Engineer: The target is bacterial D,D-heptose 1,7-bisphosphate phosphatase.

Target sequence: MASRCILLDRDGTIIFDKHYLHDPDGVELLPGAAKALRRLQDMGFSLAVLSNQSGVGRGYYTEASVIACNERLAELLARHGVLLDGVFFCPHAPEDACDCRKPKLGLMDQAIHALGFDPAKSFMIGDKYADMGVGRAAGTTTLLVRTGKGAEHEERCQGLADYVVDDLQAAADMIQSLEDS

Starting minibinder: QDEDIERFVRRLLRRLKRKFRSNGEKTKAFRAYLGRYAIRLLLDYLKNFAKSKEEFERLKKRYSKRIMIFVKKL

Predicted structure:
């Protein structure tokens, strides 16, 4: 049986967006994010993060800094009984023309290869146009959250976001409702 | 409650296996790192899960041993 996954942006969706965050001590969960992820985990979803980290390609910080921040995120989530099943990031600057920077499919393809989920039974949750783009292209159901840059991006995401919700708790509510019907 | 920690540990062990498989270096040092990583996450989980110091130490001992055995077999 093909598994189901919640694909997530990190900055502005799970944690406060602190623009080029590189210090693990700056990792701070958004209100209600851990509880929402725990609900989704308890519903039987795998959890995976897909994040663009252009600060690496721009030379502002290293891949080691990204890994340290993601390890700090894992610690904060573990306190709430939440484990991410995968964390995938693109280190490239936009001008590097890579295959992995969202909305391109490289990170999604890495996640599918590693976790073996069915995109058609899966959800992409993010706060940016690129998140909706990659989710749509992969065939997931897409949810735009208004945290982070989501409210700013909402108009741009028309035709890409299947649902627009206020935050990750509201995304969990929507997914629960869709799974019940 | 015992089912909750069992589910958490099973997810943790699956994640360790994936991290091991995705790493180009499958060294003794990397296995030691995986063990430390997993135990750190277990301890963070137990901070909110365990209801007493005695329960914390008992669960820490039990599940740290299980993690260490698993990592050696990767």
């Amino acid at each position: 049986m093909a598994s189901r996954c919640i694909l997530l942006d990190r900055d502005g969706t799970i944690i406060f967006d602190k623009h080029y965050l590189h210090d693990p001590d700056g990792v701070e969960l958004l209100p209600g994010a851990a509880k929402a992820l725990r609900r989704l985990q308890d519903m039987g979803f795998s959890l995976a993060v897909l994040s663009n980290q252009s600060g690496v390609g721009r030379g502002y910080y290293t891949e080691a800094s990204v890994i340290a921040c993601n390890e700090r995120l894992a610690e904060l989530l573990a306190r709430h009984g939440v484990l991410l099943d995968g964390v995938f990031f693109c280190p490239h600057a936009p001008e590097d023309a890579c295959d992995c920077r969202k909305p391109k499919l490289g990170l999604m393809d890495q996640a599918i290869h590693a976790l073996g989920f069915d995109p058609a039974k899966s959800f992409m949750i993010g706060d940016k146009y690129a998140d909706m783009g990659v989710g749509r292209a992969a065939g997931t159901t897409t949810l735009l959250v208004r945290t982070g840059k989501g409210a700013e991006h909402e108009e741009r995401c028309q035709g890409l976001a299947d649902y627009v919700v206020d935050d990750l708790q509201a995304a969990a509510d929507m997914i629960q409702s869709l799974e019940d019907s | 409650q015992d089912e909750d920690i069992e589910r958490f540990v099973r997810r943790l062990l699956r994640r360790l296996k994936r991290k091991f498989r995705s790493n180009g270096e499958k060294t003794k040092a990397f296995r030691a790192y995986l063990g430390r990583y997993a135990i750190r996450l277990l301890l963070d989980y137990l901070k909110n899960f365990a209801k007493s110091k005695e329960e914390f130490e008992r669960l820490k001992k039990r599940y740290s041993k299980r993690i260490m055995i698993f990592v050696k077999k990767l």

Analyst: All structures and binding outcomes here are computed predictions, not measurements.

Engineer: What does p.Lys26Arg do in the binder?

Analyst: Lys26 sits in a loop, with no lasting hold on the target. Predicted binding is unchanged, so the starting design remains the current lead. Arginine finds no partner either, which probably explains the indifference.

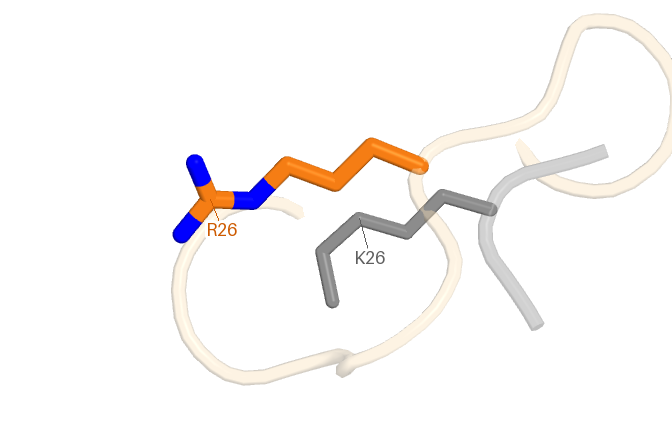
Close-up of p.Lys26Arg, with the old side chain gray and the new one orange; target residues, otherwise blue, are too distant to appear. In every panel, a dashed line is a polar contact in that particular model; the text goes by what most predictions agree on, which may be fewer bonds.

Engineer: And p.Asn48Tyr, in helix 2?

Analyst: Asn48 hydrogen-bonds to the backbone of target Arg79. The replacement brings a large predicted loss and is dropped. The variant cannot be placed reliably on the target, so I can only infer that a bulky ring is a poor substitute for the small amide.

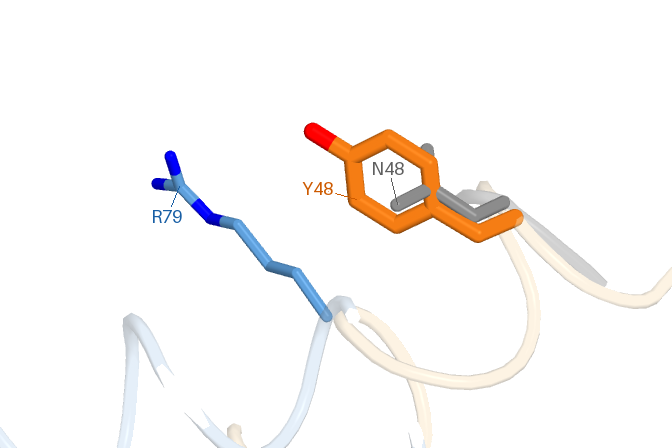
The p.Asn48Tyr replacement beside target Arg79.

Engineer: How does p.Arg18Lys fare?

Analyst: Arg18, in helix 1, forms a salt bridge with target Asp85 and rests against both it and Leu115. This variant ranks worse. Lysine keeps the charge but makes no stable contact, suggesting that arginine's reach and broad guanidinium group matter.

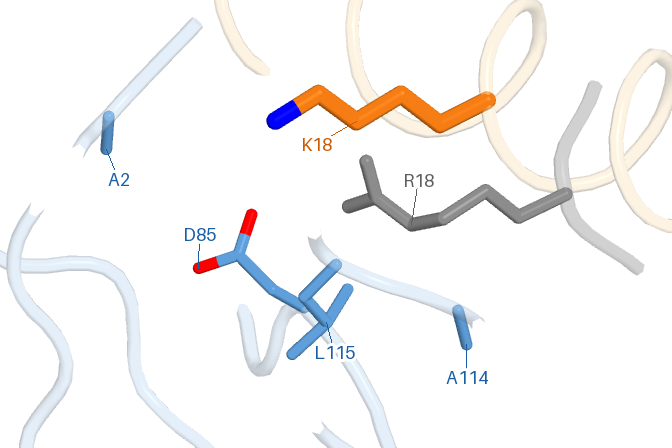
The p.Arg18Lys replacement with target Ala2, Asp85, Ala114 and Leu115.

Engineer: What about p.Arg11Ser, on the same helix?

Analyst: Arg11 hydrogen-bonds to the target's Gln41 and Phe45 backbone, lies against Gln41 and Leu83, and pairs with Asp85. Predicted binding is greatly reduced, and no dependable bound arrangement emerges. Losing those contacts may contribute, as may putting a polar residue with weak helix preference at the interface.

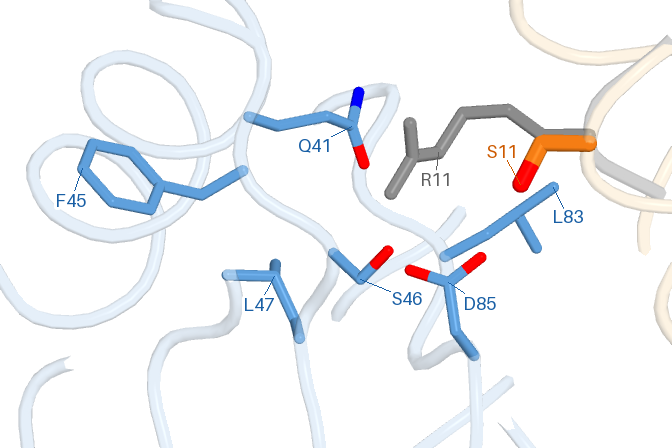
The p.Arg11Ser variant overlaid on the earlier pose, with target residues including Gln41, Phe45, Leu83 and Asp85.

Engineer: What happens with p.Ile5Ala?

Analyst: Ile5, early in helix 1, has no regular target partner. The result is a predicted gain, and this variant becomes the current lead. Ala5 has no partner either, but binder Arg15 now touches target Asp85, and binder Phe49 meets target His80. The smaller side chain may let the helices settle differently.

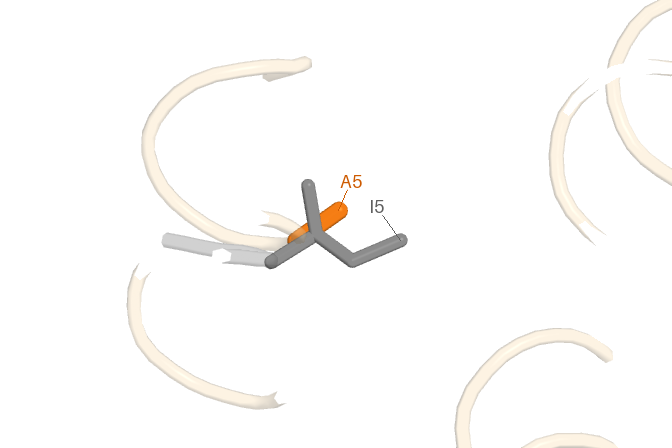
The p.Ile5Ala replacement, with no target residue near enough to show.

Engineer: With Ala5 in place, what does p.Asn48Gly do?

Analyst: Here Asn48 leans on target Arg79 as well as bonding to its backbone. The variant ranks far worse. Glycine only grazes Arg79, and the likely costs are the missing hydrogen bond and a more flexible helix.

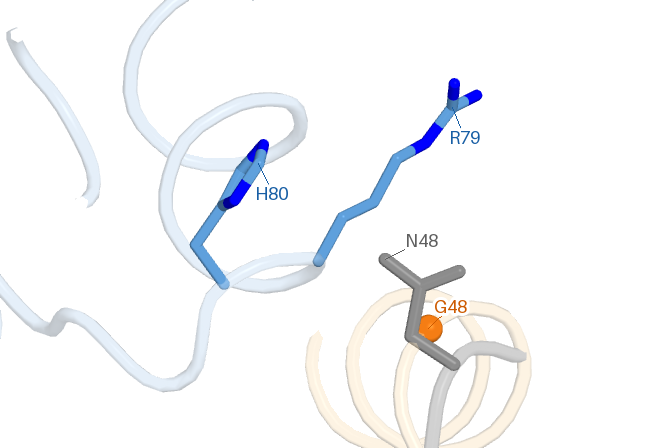
The p.Asn48Gly replacement near target Arg79 and His80.

Engineer: And p.Arg18Lys on this background?

Analyst: Arg18 still bridges to target Asp85 and contacts Leu115. The replacement is again predicted to be harmful. Lysine just brushes Leu115 and makes no salt bridge, so positive charge alone seems insufficient.

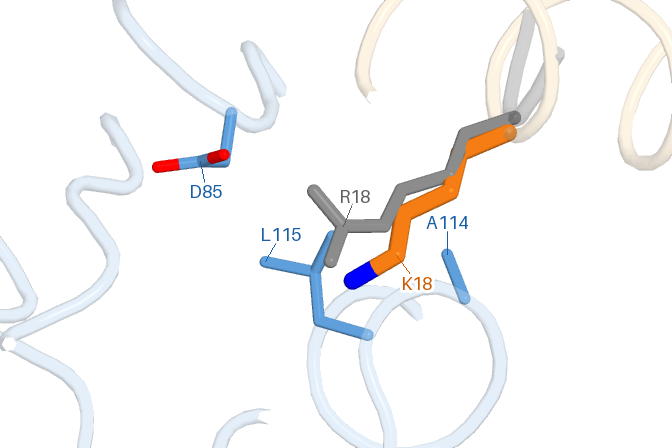
The p.Arg18Lys replacement with target Asp85, Ala114 and Leu115.

Engineer: How about p.Asp44Ala?

Analyst: Asp44, in helix 2, lies against target Glu75 and Arg79, forming a salt bridge with the arginine while sitting close to the glutamate's like charge. There is a large predicted gain, and Ala44 joins Ala5 in the current lead. Alanine fits against Glu75, and binder Tyr37 picks up target Glu71, though binder Phe49 leaves target His80. Relief of repulsion, perhaps with alanine's strong helix preference, appears to outweigh the lost salt bridge.

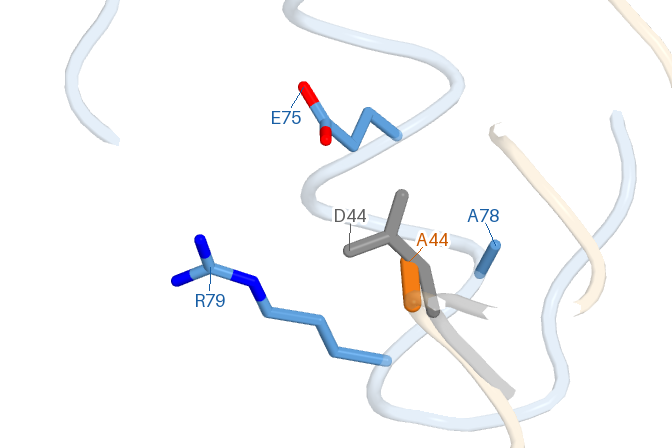
The p.Asp44Ala replacement facing target Glu75, Ala78 and Arg79.

Engineer: What comes of p.Asn48Ala?

Analyst: Asn48 still touches target Arg79 and bonds to its backbone. Predicted binding is reduced. Alanine keeps the touch without the bond. Elsewhere, binder Phe49 regains target His80, while binder Asp4 loses its salt bridge to target Arg38. Taken with tyrosine and glycine, this points to the amide's hydrogen bond as the useful feature.

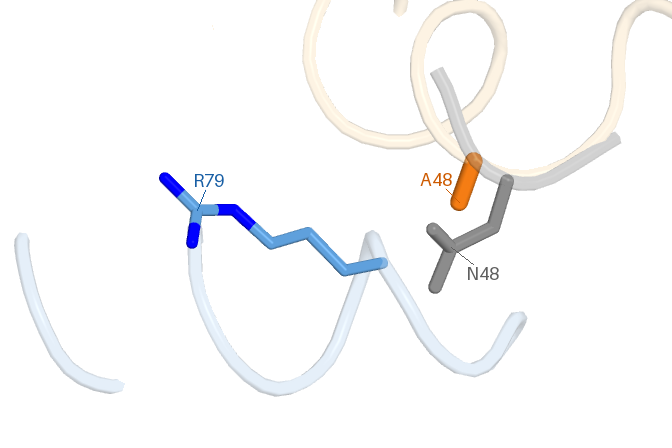
The p.Asn48Ala replacement next to target Arg79.

Engineer: And p.Tyr33Asn?

Analyst: Tyr33, in helix 2, lies against target Glu71 and hydrogen-bonds to it. This one is a predicted loss. Asparagine makes no lasting contact, and binder Tyr37 also lets go of Glu71. An amide can donate a hydrogen bond, but this side chain is probably too short to deliver it.

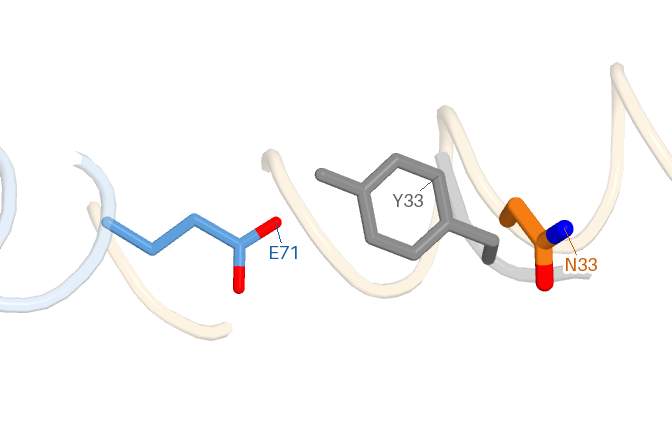
The p.Tyr33Asn replacement with target Glu71.

Engineer: What does the binder's p.Val71Ile change?

Analyst: Val71 is in helix 3 and does not engage the target. The replacement is predicted to be harmless, but offers no advantage and is not kept. Isoleucine also stays off the interface, where an extra carbon presumably matters little.

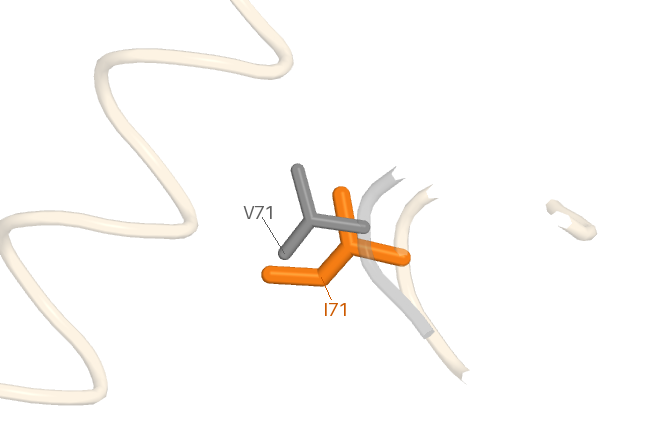
The p.Val71Ile replacement, with no target residue within drawing range.

Engineer: How does the charge reversal p.Lys47Glu fare?

Analyst: Lys47, in helix 2, lies near target Arg79 in the starting design but has no consistent contact in the current lead. The variant ranks about the same, so lysine stays. Glutamate could in principle attract Arg79, yet no steady pairing forms, which may be why the charge makes little difference.

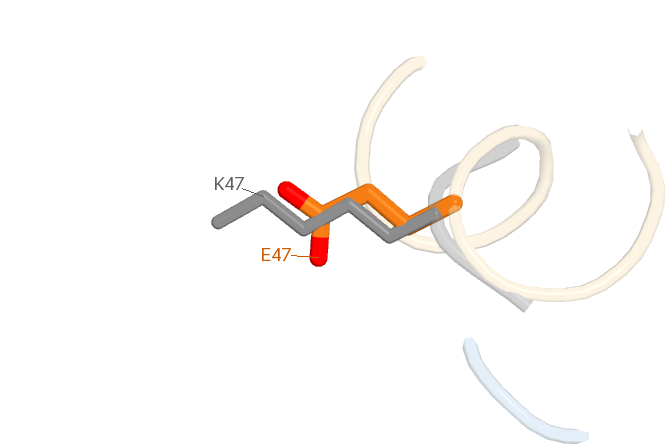
The p.Lys47Glu replacement, with no target residue close enough to include.

Engineer: What about p.Arg11Ala?

Analyst: In the current lead, Arg11 only rests against target Gln41. Predicted binding is unchanged, and arginine is retained. Alanine skims target Leu83, while binder Tyr37 gains target Ala74 and binder Phe8 loses target Ala78. The contrast with serine could reflect alanine's better helix preference or Arg11's smaller role in this background; these variants cannot separate the two.

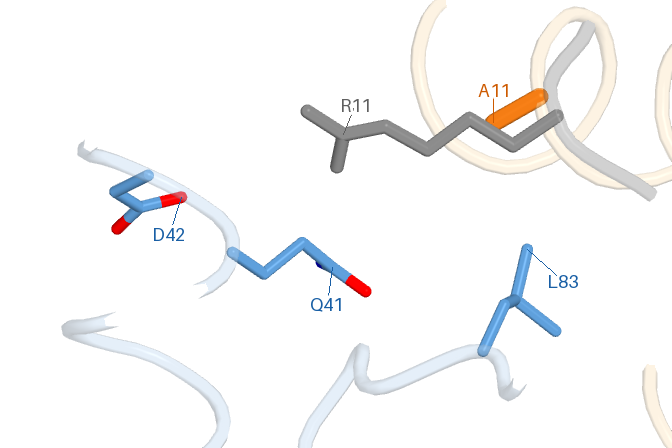
The p.Arg11Ala replacement near target Gln41, Asp42 and Leu83.

Engineer: And next door, p.Leu12Phe?

Analyst: Leu12 makes a hydrophobic contact with target Leu83. The replacement is predicted to be very harmful. With no trustworthy placement of the variant, there are no contacts to read, but the larger, rigid ring may crowd a space that suits leucine.

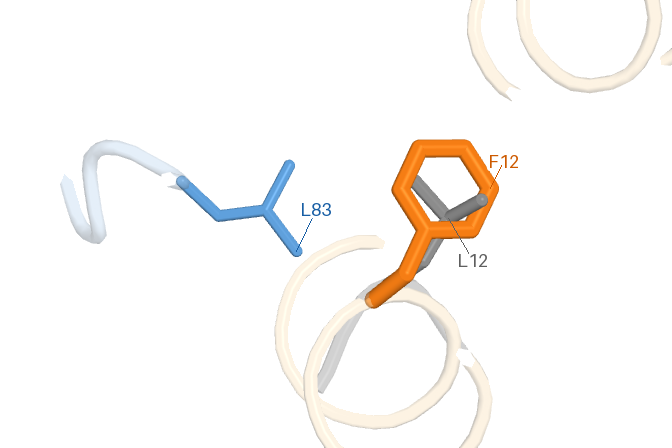
The p.Leu12Phe variant superimposed on the earlier pose, beside target Leu83.

Engineer: What happens with p.Arg15Ile and p.Ser22Asn together?

Analyst: Both are in helix 1. Arg15 lies along target Leu83, Leu84 and Asp85, bonding to the Leu84 backbone and forming a salt bridge with Asp85, while Ser22 has no stable partner. Predicted binding is improved, and both replacements enter the current lead. Ile15 gives up the polar bonds but sits against Leu83 and Asp85. Asn22 reaches target Ala114 and hydrogen-bonds to its backbone. Compact hydrophobic packing, the added bond or both could be responsible, since neither replacement appears alone.

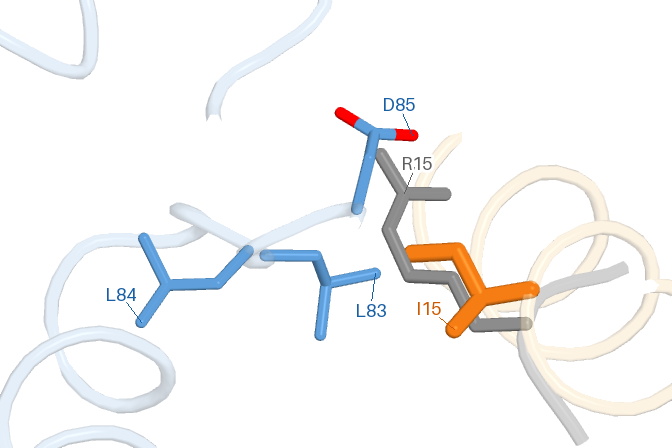
The p.Arg15Ile replacement with target Leu83, Leu84 and Asp85.

Engineer: How about p.Ala44Gly with p.Tyr45His?

Analyst: In helix 2, Ala44 contacts target Glu75, and Tyr45 covers target Gly81. The pair ranks worse and is set aside. Gly44 leaves Glu75 and only brushes target Ala78 and Arg79, while His45 hydrogen-bonds to the Ala78 backbone. Poorer packing or a looser helix may outweigh that bond, but neither replacement can be blamed individually.

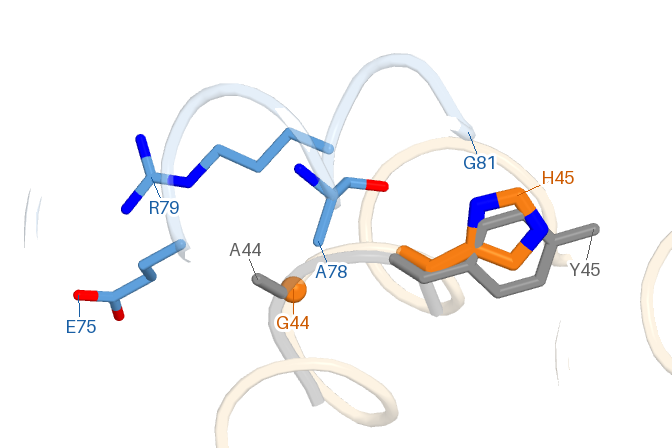
The p.Ala44Gly and p.Tyr45His replacements with target Glu75, Ala78, Arg79 and Gly81.

Engineer: Which design is best overall?

Analyst: The one carrying p.Ile5Ala, p.Arg15Ile, p.Ser22Asn and p.Asp44Ala. It ranks far better than the start, and its interface is predicted with confidence.

Final sequence: QDEDAERFVRRLLRILKRKFRNNGEKTKAFRAYLGRYAIRLLLAYLKNFAKSKEEFERLKKRYSKRIMIFVKKL

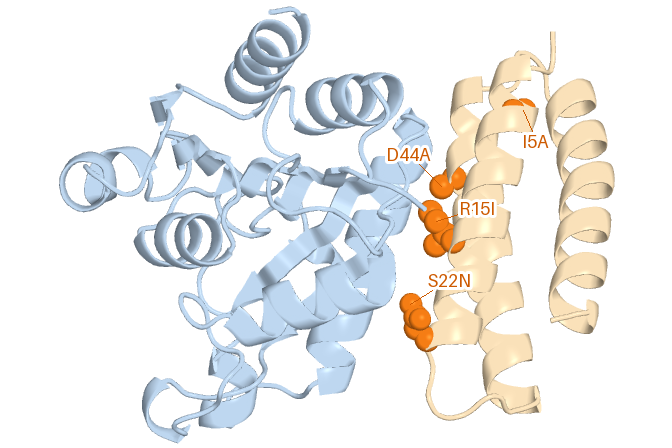
The final complex, with the target pale blue, the binder pale orange and side chains that differ from the start as orange spheres.

Engineer: So what does this target want from a binder?

Analyst: The predictions favor two helices presenting a hydrophobic center with polar contacts around it. On helix 1, Phe8, Leu12 and Ile15 gather around target Leu83. Arg18 reaches target Leu115 and is preferred to lysine, although its Asp85 salt bridge is absent from the final model. Asn22, favored jointly with Ile15, bonds to the backbone of target Ala114.

On helix 2, the predictions favor a long hydrogen-bond donor, Tyr33, for target Glu71; a small, uncharged helix former, Ala44, beside target Glu75; and the Asn48 amide for the backbone of target Arg79. Binder Leu41 covers target Ala74, Glu75 and Ala78, binder Arg40 pairs with target Glu71 and Glu75, and binder Asp4 pairs with target Arg38, though no variant tests these three.

Away from the interface, alanine is favored over isoleucine at binder position 5, while the replacements at 26, 47 and 71 make little difference. Position 11 tolerates alanine in a later background, whereas serine fares badly in the starting one. The predictions also argue against an acid at 44, an aromatic ring at 12, a short side chain at 33, giving up asparagine at 48, and combining Gly44 with His45.